Side-chain changes in a minibinder against a bacterial DUF1844 domain-containing protein

The surface that the binder covers on this bacterial DUF1844 domain-containing protein is part helix and part loop. The helices present leucine, valine and phenylalanine among polar and charged side chains. The loops contribute a stretch near the N-terminus and a later segment rich in proline and acidic residues. The binder is a largely helical chain of 90 residues.

Target sequence: MSDETLPQIDFATFILSLSHSVLMHLGEAPDPETNRVEANLSLAKQNIDILGLLEEKTKGNLTGDEERLLAQVLFDLRMRYVERSKGAAK

Starting binder: QSPKSIEQIMIDYARSPETQRRYPEPFREVRRAIERILAGDDSDEVDRALDRILSNIFYHIIFISLTLVVAEERGEEAAEIVRERAIRRR

In silico complex, binder last:
Amino acid sequence: MSDETLPQIDFATFILSLSHSVLMHLGEAPDPETNRVEANLSLAKQNIDILGLLEEKTKGNLTGDEERLLAQVLFDLRMRYVERSKGAAK
Amino acid sequence: QSPKSIEQIMIDYARSPETQRRYPEPFREVRRAIERILAGDDSDEVDRALDRILSNIFYHIIFISLTLVVAEERGEEAAEIVRERAIRRR
């Protein structure tokens, strides 16, 4: 059987994939391998920081839509991280 | 304007005609797998399709995003059937 034809990755798809990994580490999406929700806030923070690094390194090279997507993703994920950090401290 | 949640961003991504035109084969394969799951198809062919889908970043994020569309259009119970099958396919 012929293997899948892999498309060229685009920026939006790549960013959404990373965002989903953050949601998993925030305990807000299950791991598709285990169906378990397992928070690891240190890994969530690391992946959010990776997205922030991408924002800095891509400055001036994104389309308007791409720039807006990355900003929206970072805003939402940082808010979720702060909320989860407060819940954990309680 | 209100910031979008990651879930809404993924739904908009999956519904975008531009995204669908850019990745016609991944969308077709993932939609077919989801529809077969919802129709109760428990065949090995669906399991093999899920293995391919979940092993590839493009297919995986399209699967997650389309499953969120299923939740919005057909209810969370339908989306859970899809997610549970993906976990059980092993």

Every structure here, like every gain, loss or tie, is a computational estimate rather than a measurement. Each round alters the working design, meaning the best one so far, and is judged against it.

1. With I61F, the binder is predicted to hold the target far less tightly. Binder Ile61, in helix 5, rests against target Leu16 and Ser17, and with phenylalanine there the complex can no longer be modelled reliably. I infer that a rigid aromatic ring needs more room than this helical surface offers. The starting sequence remains the working design.

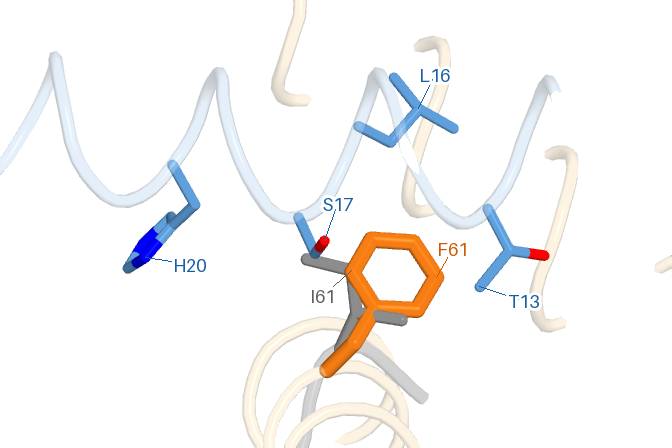
I61F beside target Thr13, Leu16, Ser17 and His20, with the old side chain in gray, the new one in orange and target residues in blue. Throughout, dashed lines are the polar contacts of just the one model drawn; only those that persist from model to model count as bonds in the text.

2. With I6R, the modelled association deteriorates sharply. Binder Ile6, in helix 1, lies among target Ser19, Leu23, Val73, Asp76 and Leu77, and its backbone hydrogen-bonds to Asp76. The arginine variant has no trustworthy placement on the target, probably because a long, charged side chain is costly to bury in so hydrophobic a site. Ile6 stays.

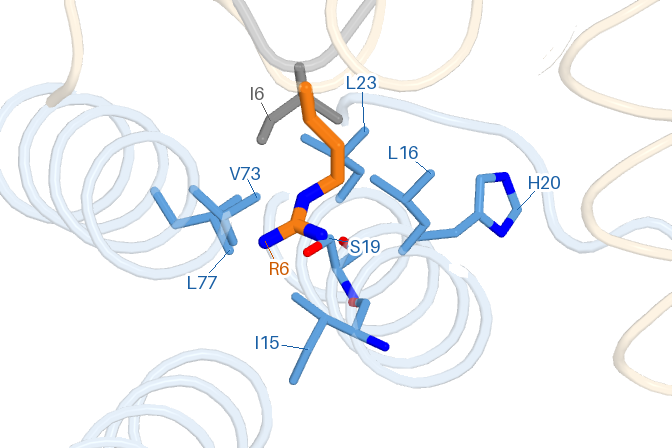
I6R laid onto the earlier design's pose, among target residues including Ser19, Leu23, Val73 and Leu77.

3. The binder bearing E7W and M10T falls far short of the working design in the prediction. In binder helix 1, Glu7 forms a salt bridge with target Arg80, and Met10 leans on target His20. Tryptophan removes the charge and threonine shortens the reach, so either could be responsible, and there is no dependable model of the complex to consult. Both changes are dropped.

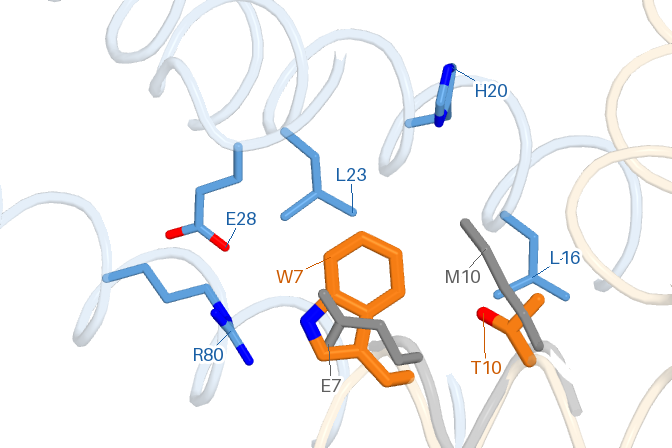
E7W and M10T with target Leu16, His20, Leu23, Glu28 and Arg80.

4. Next is R90N, and predicted affinity is maintained. This is the binder's C-terminal residue, and neither arginine nor asparagine makes a persistent contact with the target here, so removing the charge presumably costs little. Arg90 is retained.

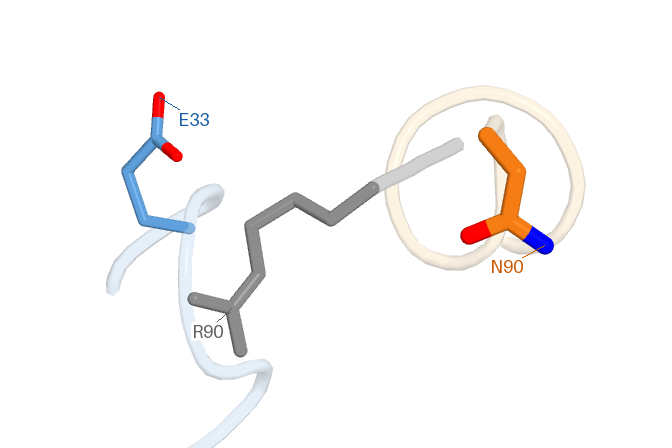
R90N with target Glu33.

5. The I87A variant's affinity is estimated to be far higher than that of the working design. Binder Ile87, in helix 6, touches target Asn35, whereas alanine lies against both Thr34 and Asn35. Binder Glu80 and Glu84 also gain hydrogen bonds to Asn35, and binder Arg90 gains a salt bridge with target Glu33. My reading is that the smaller side chain lets the helix settle against this loop, bringing polar groups it already carries within reach. I87A is carried forward.

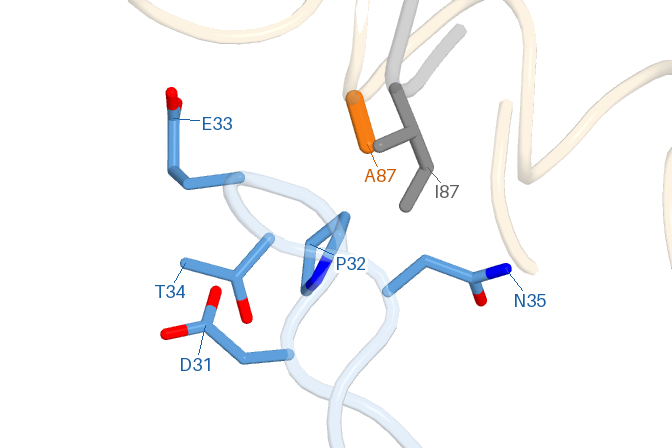
I87A beside the target loop from Asp31 to Asn35.

6. Together, I6V and H60R make for a stronger predicted binder. Binder Val6 keeps the contacts that isoleucine makes, including the backbone hydrogen bond to target Asp76. In helix 5, His60 rests on target Pro32, and arginine preserves that contact while adding salt bridges to target Asp31 and Glu33. Elsewhere, binder Met10 reaches target Leu16, and binder Glu7 meets target Leu23 but also nears the like charge of Asp76. Pairing a cation with the acidic loop is an attractive explanation, though the effects of the two changes cannot be separated. Both enter the working design.

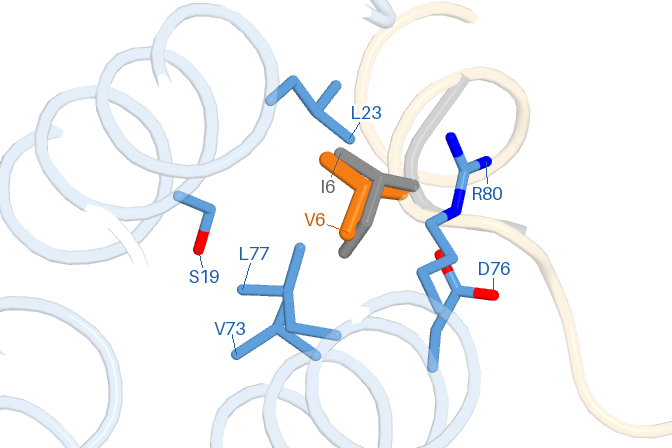
I6V among target Ser19, Leu23, Val73, Asp76, Leu77 and Arg80.

7. With I61Q and E80N, the binder is predicted to bind about as tightly. Binder Gln61 keeps isoleucine's contact with target Leu16, adds Thr13, and hydrogen-bonds to the Ser17 backbone instead of packing against that residue. In helix 6, the shorter Asn80 loses the hydrogen bond from Glu80 to target Asn35, while binder Glu84 gains packing there. Gains and losses may cancel, or may all be small. Neither change is kept.

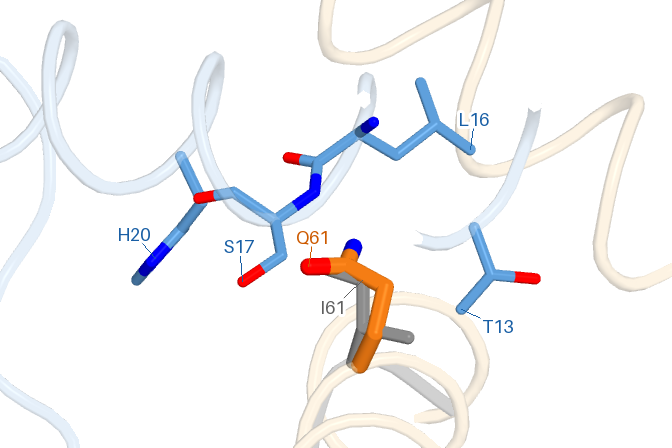
I61Q with target Thr13, Leu16, Ser17 and His20.

8. With Y59F, the computed association seems to hold. Binder Tyr59, in helix 5, only grazes target Leu6, and phenylalanine does the same. The hydroxyl apparently contributes little to the interface, and the working design is unchanged.

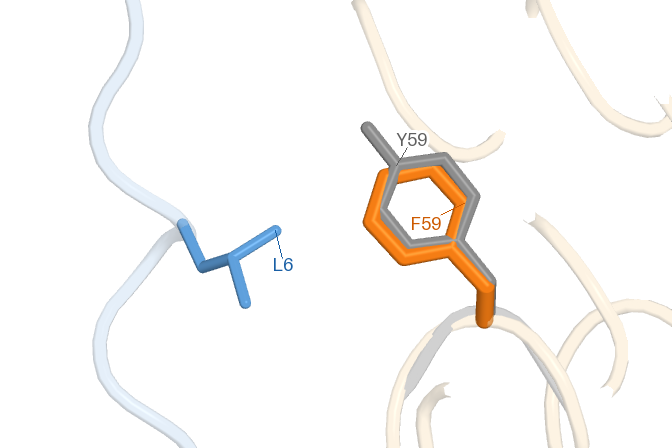
Y59F with target Leu6.

9. The binder bearing I9L performs like the working design in the calculation. Binder Ile9, in helix 1, contacts target Gln72, and leucine extends that to Leu69 and Val73. The wider hydrophobic contact brings no evident benefit, for reasons the contacts do not reveal. Ile9 stays.

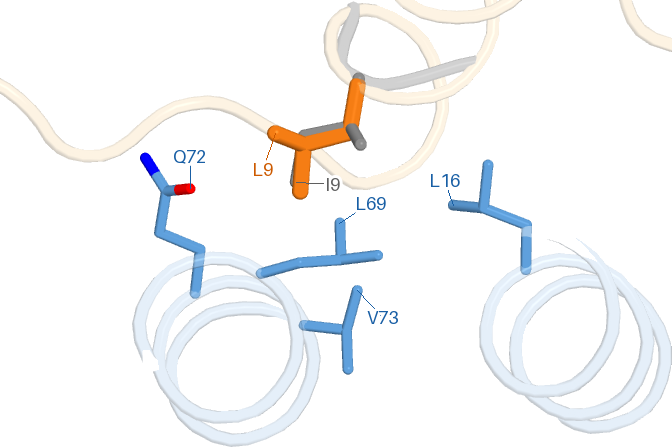
I9L with target Leu16, Leu69, Gln72 and Val73.

10. This round makes R52F, and expected affinity is about the same. Position 52, in binder helix 4, has no lasting contact with the target as either arginine or phenylalanine, which probably explains its indifference to such different chemistry. Binder Leu54 picks up target Pro32, but the change is not adopted.

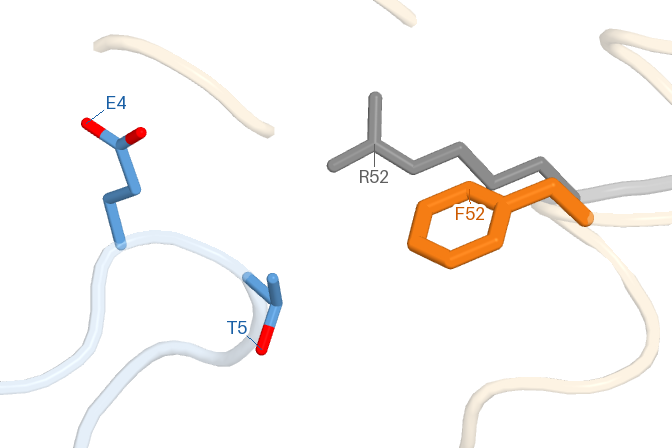
R52F with target Glu4 and Thr5.

11. The M10I variant's affinity is estimated to be close to that of the working design. Methionine and isoleucine at this helix 1 position both cover target Leu16 and His20, suggesting that either medium-sized hydrophobic side chain will serve. Binder Tyr23 loses its hydrogen bond to the backbone of target Gln8 without apparent penalty. Met10 remains.

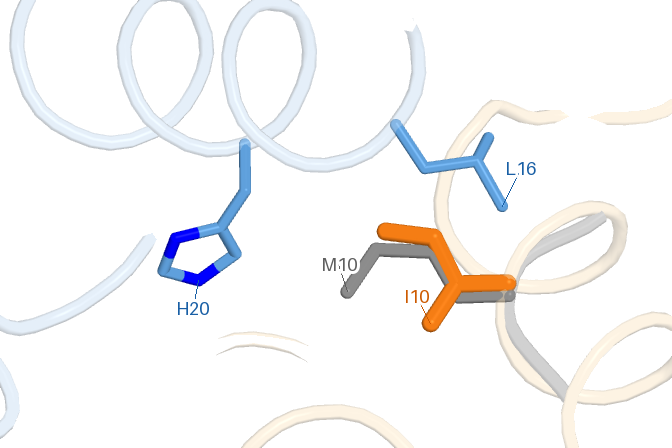
M10I with target Leu16 and His20.

12. M10Q and R60S leave a weaker predicted binder. Binder Gln10 trades methionine's packing against target Leu16 and His20 for a hydrogen bond to His20. Binder Ser60, short and uncharged, gives up the salt bridges to target Asp31 and Glu33 along with the Pro32 contact. Meanwhile binder Ile9 gains target Leu16 and Leu69, and binder Phe58 loses target Ile9. Lost charge pairing, lost hydrophobic cover or both could account for the decline, and both changes are discarded.

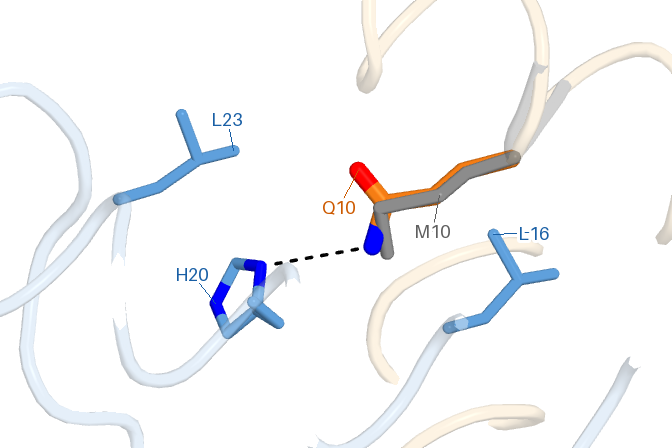
M10Q with target Leu16, His20 and Leu23.

13. With Y59L, the binder appears in the model to bind about as tightly. Tyrosine's glancing contact with target Leu6 disappears, as does the hydrogen bond from binder Tyr23 to the target Gln8 backbone. Taken with round 8, this suggests that binder position 59 needs neither the hydroxyl nor the ring. The working design keeps Tyr59.

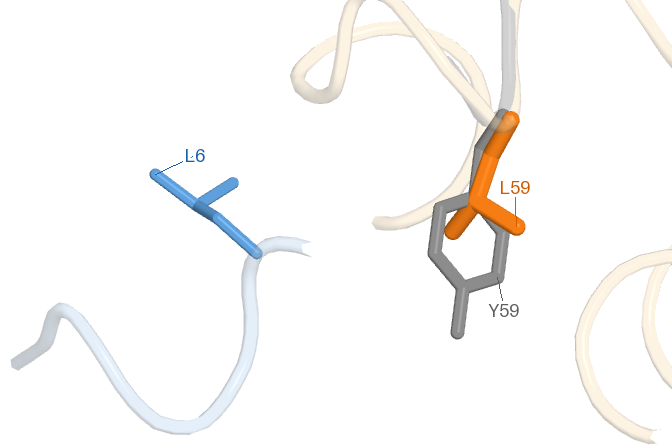
Y59L with target Leu6.

14. With I61R, the predicted association deteriorates. Where binder Ile61 touches target Leu16 and Ser17, arginine also reaches Thr13 and His20 and hydrogen-bonds to Ser17, while neighbouring binder Arg60 comes off target Pro32. A longer list of contacts need not mean a better fit. Since glutamine is tolerated here and phenylalanine is not, I suspect crowding, perhaps with an added cost for partly burying a charge. Ile61 stays.

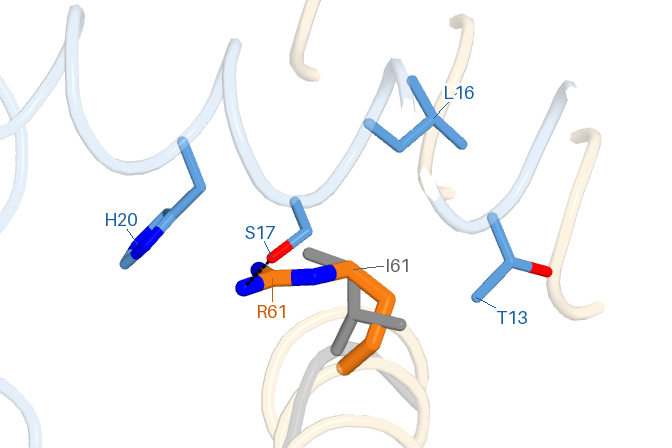
I61R with target Thr13, Leu16, Ser17 and His20.

15. The binder bearing F58V is computed to outperform the working design. Binder Phe58, in helix 5, sits against target Pro7, Ile9 and Thr13, and valine keeps only Pro7 and Ile9. However, binder Ile61 now takes up Thr13 and binder Ile57 reaches target Ile9, while binder Arg83 loses its packing against target Asn35. Removing the ring plausibly lets the neighbouring aliphatic side chains fit more snugly. F58V is carried forward.

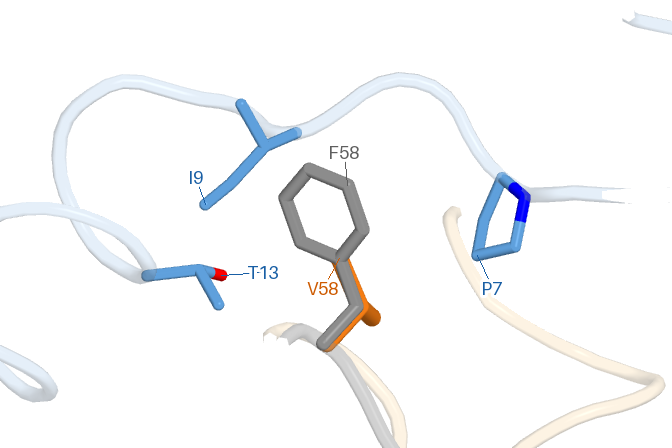
F58V with target Pro7, Ile9 and Thr13.

16. Y23W leaves a binder predicted to be about equally good. Tyr23, in a binder loop, lies against target Pro7 and Asp10 and hydrogen-bonds to Asp10, Thr13 and the backbone of Gln8 and Asp10. Tryptophan keeps the Gln8 bond and rests on target Ile9 and Asp10. Binder Asn56 gains target Pro7, and binder Arg60 loses its bridge to target Glu33. The broader ring may make up in packing for the missing hydrogen bonds, but with no net gain Tyr23 is retained.

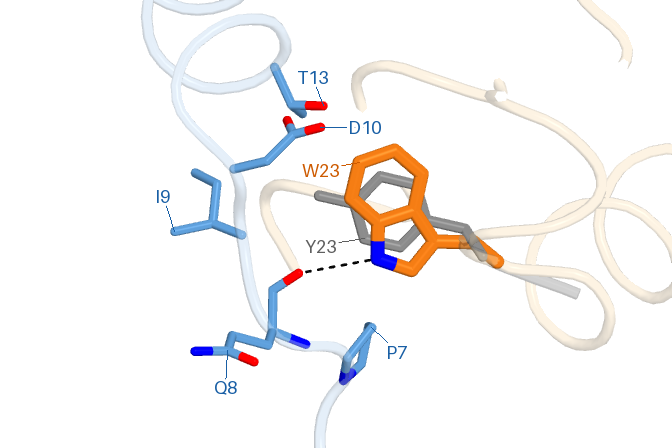
Y23W with target Pro7, Gln8, Ile9, Asp10 and Thr13.

17. Next come N56I and E84I, and computed affinity is maintained. Asn56, in a binder loop, only skims target Leu6 and Pro7, whereas isoleucine makes real contact with Leu6. In helix 6, Ile84 cannot supply the hydrogen bond that glutamate makes to target Asn35, and binder Ile57 also loses target Ser17. A hydrophobic gain may offset these losses. Neither change is taken up.

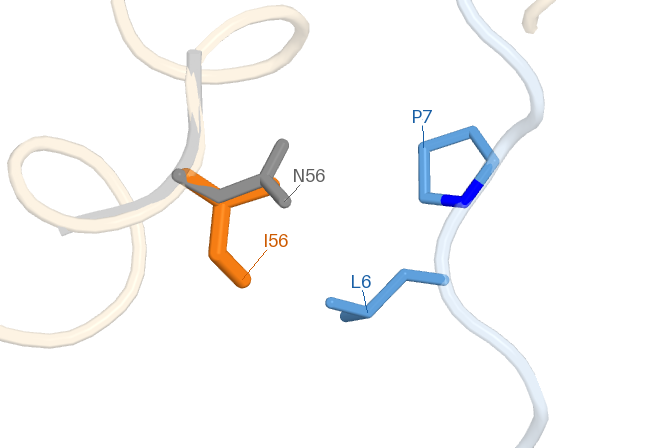
N56I with target Leu6 and Pro7.

18. The affinity of the variant with I61V and R83A is estimated to be near that of the working design. Binder Val61 retains target Thr13 and Ser17 but, a carbon shorter than isoleucine, no longer reaches Leu16. Binder Arg83, in helix 6, merely brushes target Pro30 and Asn35, and alanine brushes only Asn35. Position 61 seems to accept trimming more readily than enlargement. The working design stands.

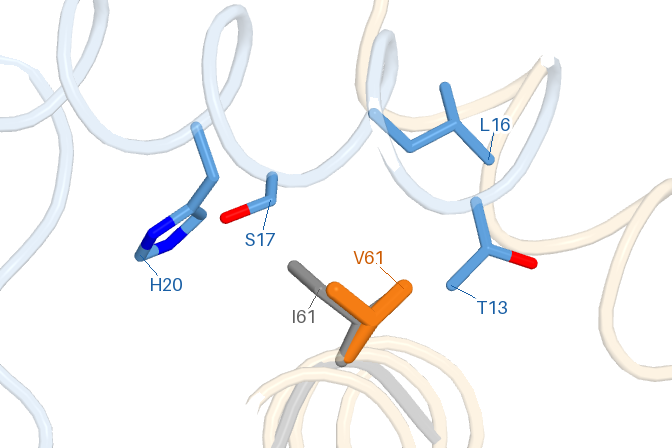
I61V with target Thr13, Leu16, Ser17 and His20.

The best design overall is the one from round 15. It carries I6V, F58V, H60R and I87A, and is predicted to bind far better than the starting sequence, in a confidently modelled complex.

Final binder: QSPKSVEQIMIDYARSPETQRRYPEPFREVRRAIERILAGDDSDEVDRALDRILSNIVYRIIFISLTLVVAEERGEEAAEIVRERAARRR

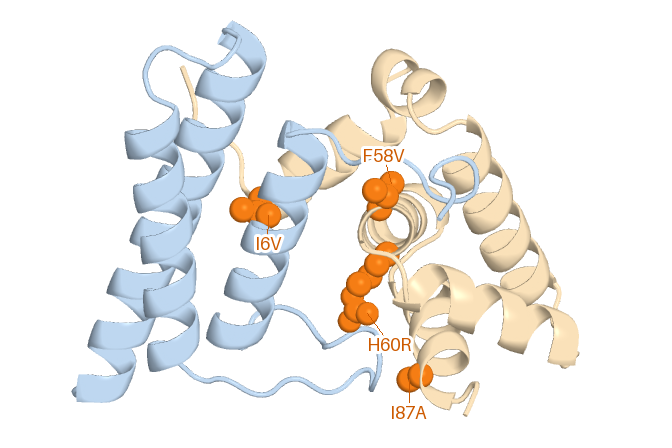
The final complex, with the target in pale blue, the binder in pale orange and the side chains that differ from the start as orange spheres.

Against this target's helices, the predictions favor hydrophobic side chains of modest size. Binder position 6 suits valine or isoleucine beside target Leu23, Val73 and Leu77, and position 10 suits methionine or isoleucine over target Leu16 and His20. Valine is preferred to phenylalanine at position 58, against target Pro7 and Ile9. Position 61 takes isoleucine, with valine and glutamine tolerated in paired changes.

At the acidic loop, the favored design has a small residue at binder position 87 and arginine at 60, facing target Asp31 and Glu33, although that arginine's contribution is never isolated. It also keeps binder Glu7 paired with target Arg80, and an aromatic residue at position 23 beside target Asp10. Binder positions 52 and 59 appear permissive, and the hydrogen bond to target Asn35 from either binder Glu80 or Glu84 can be lost without net cost in the pairs tried.

The predictions argue against arginine at binder position 6, phenylalanine or arginine at 61, and the combinations of E7W with M10T and M10Q with R60S. On this surface they tend to reward a close fit, with side chains small enough to let their neighbours reach the target.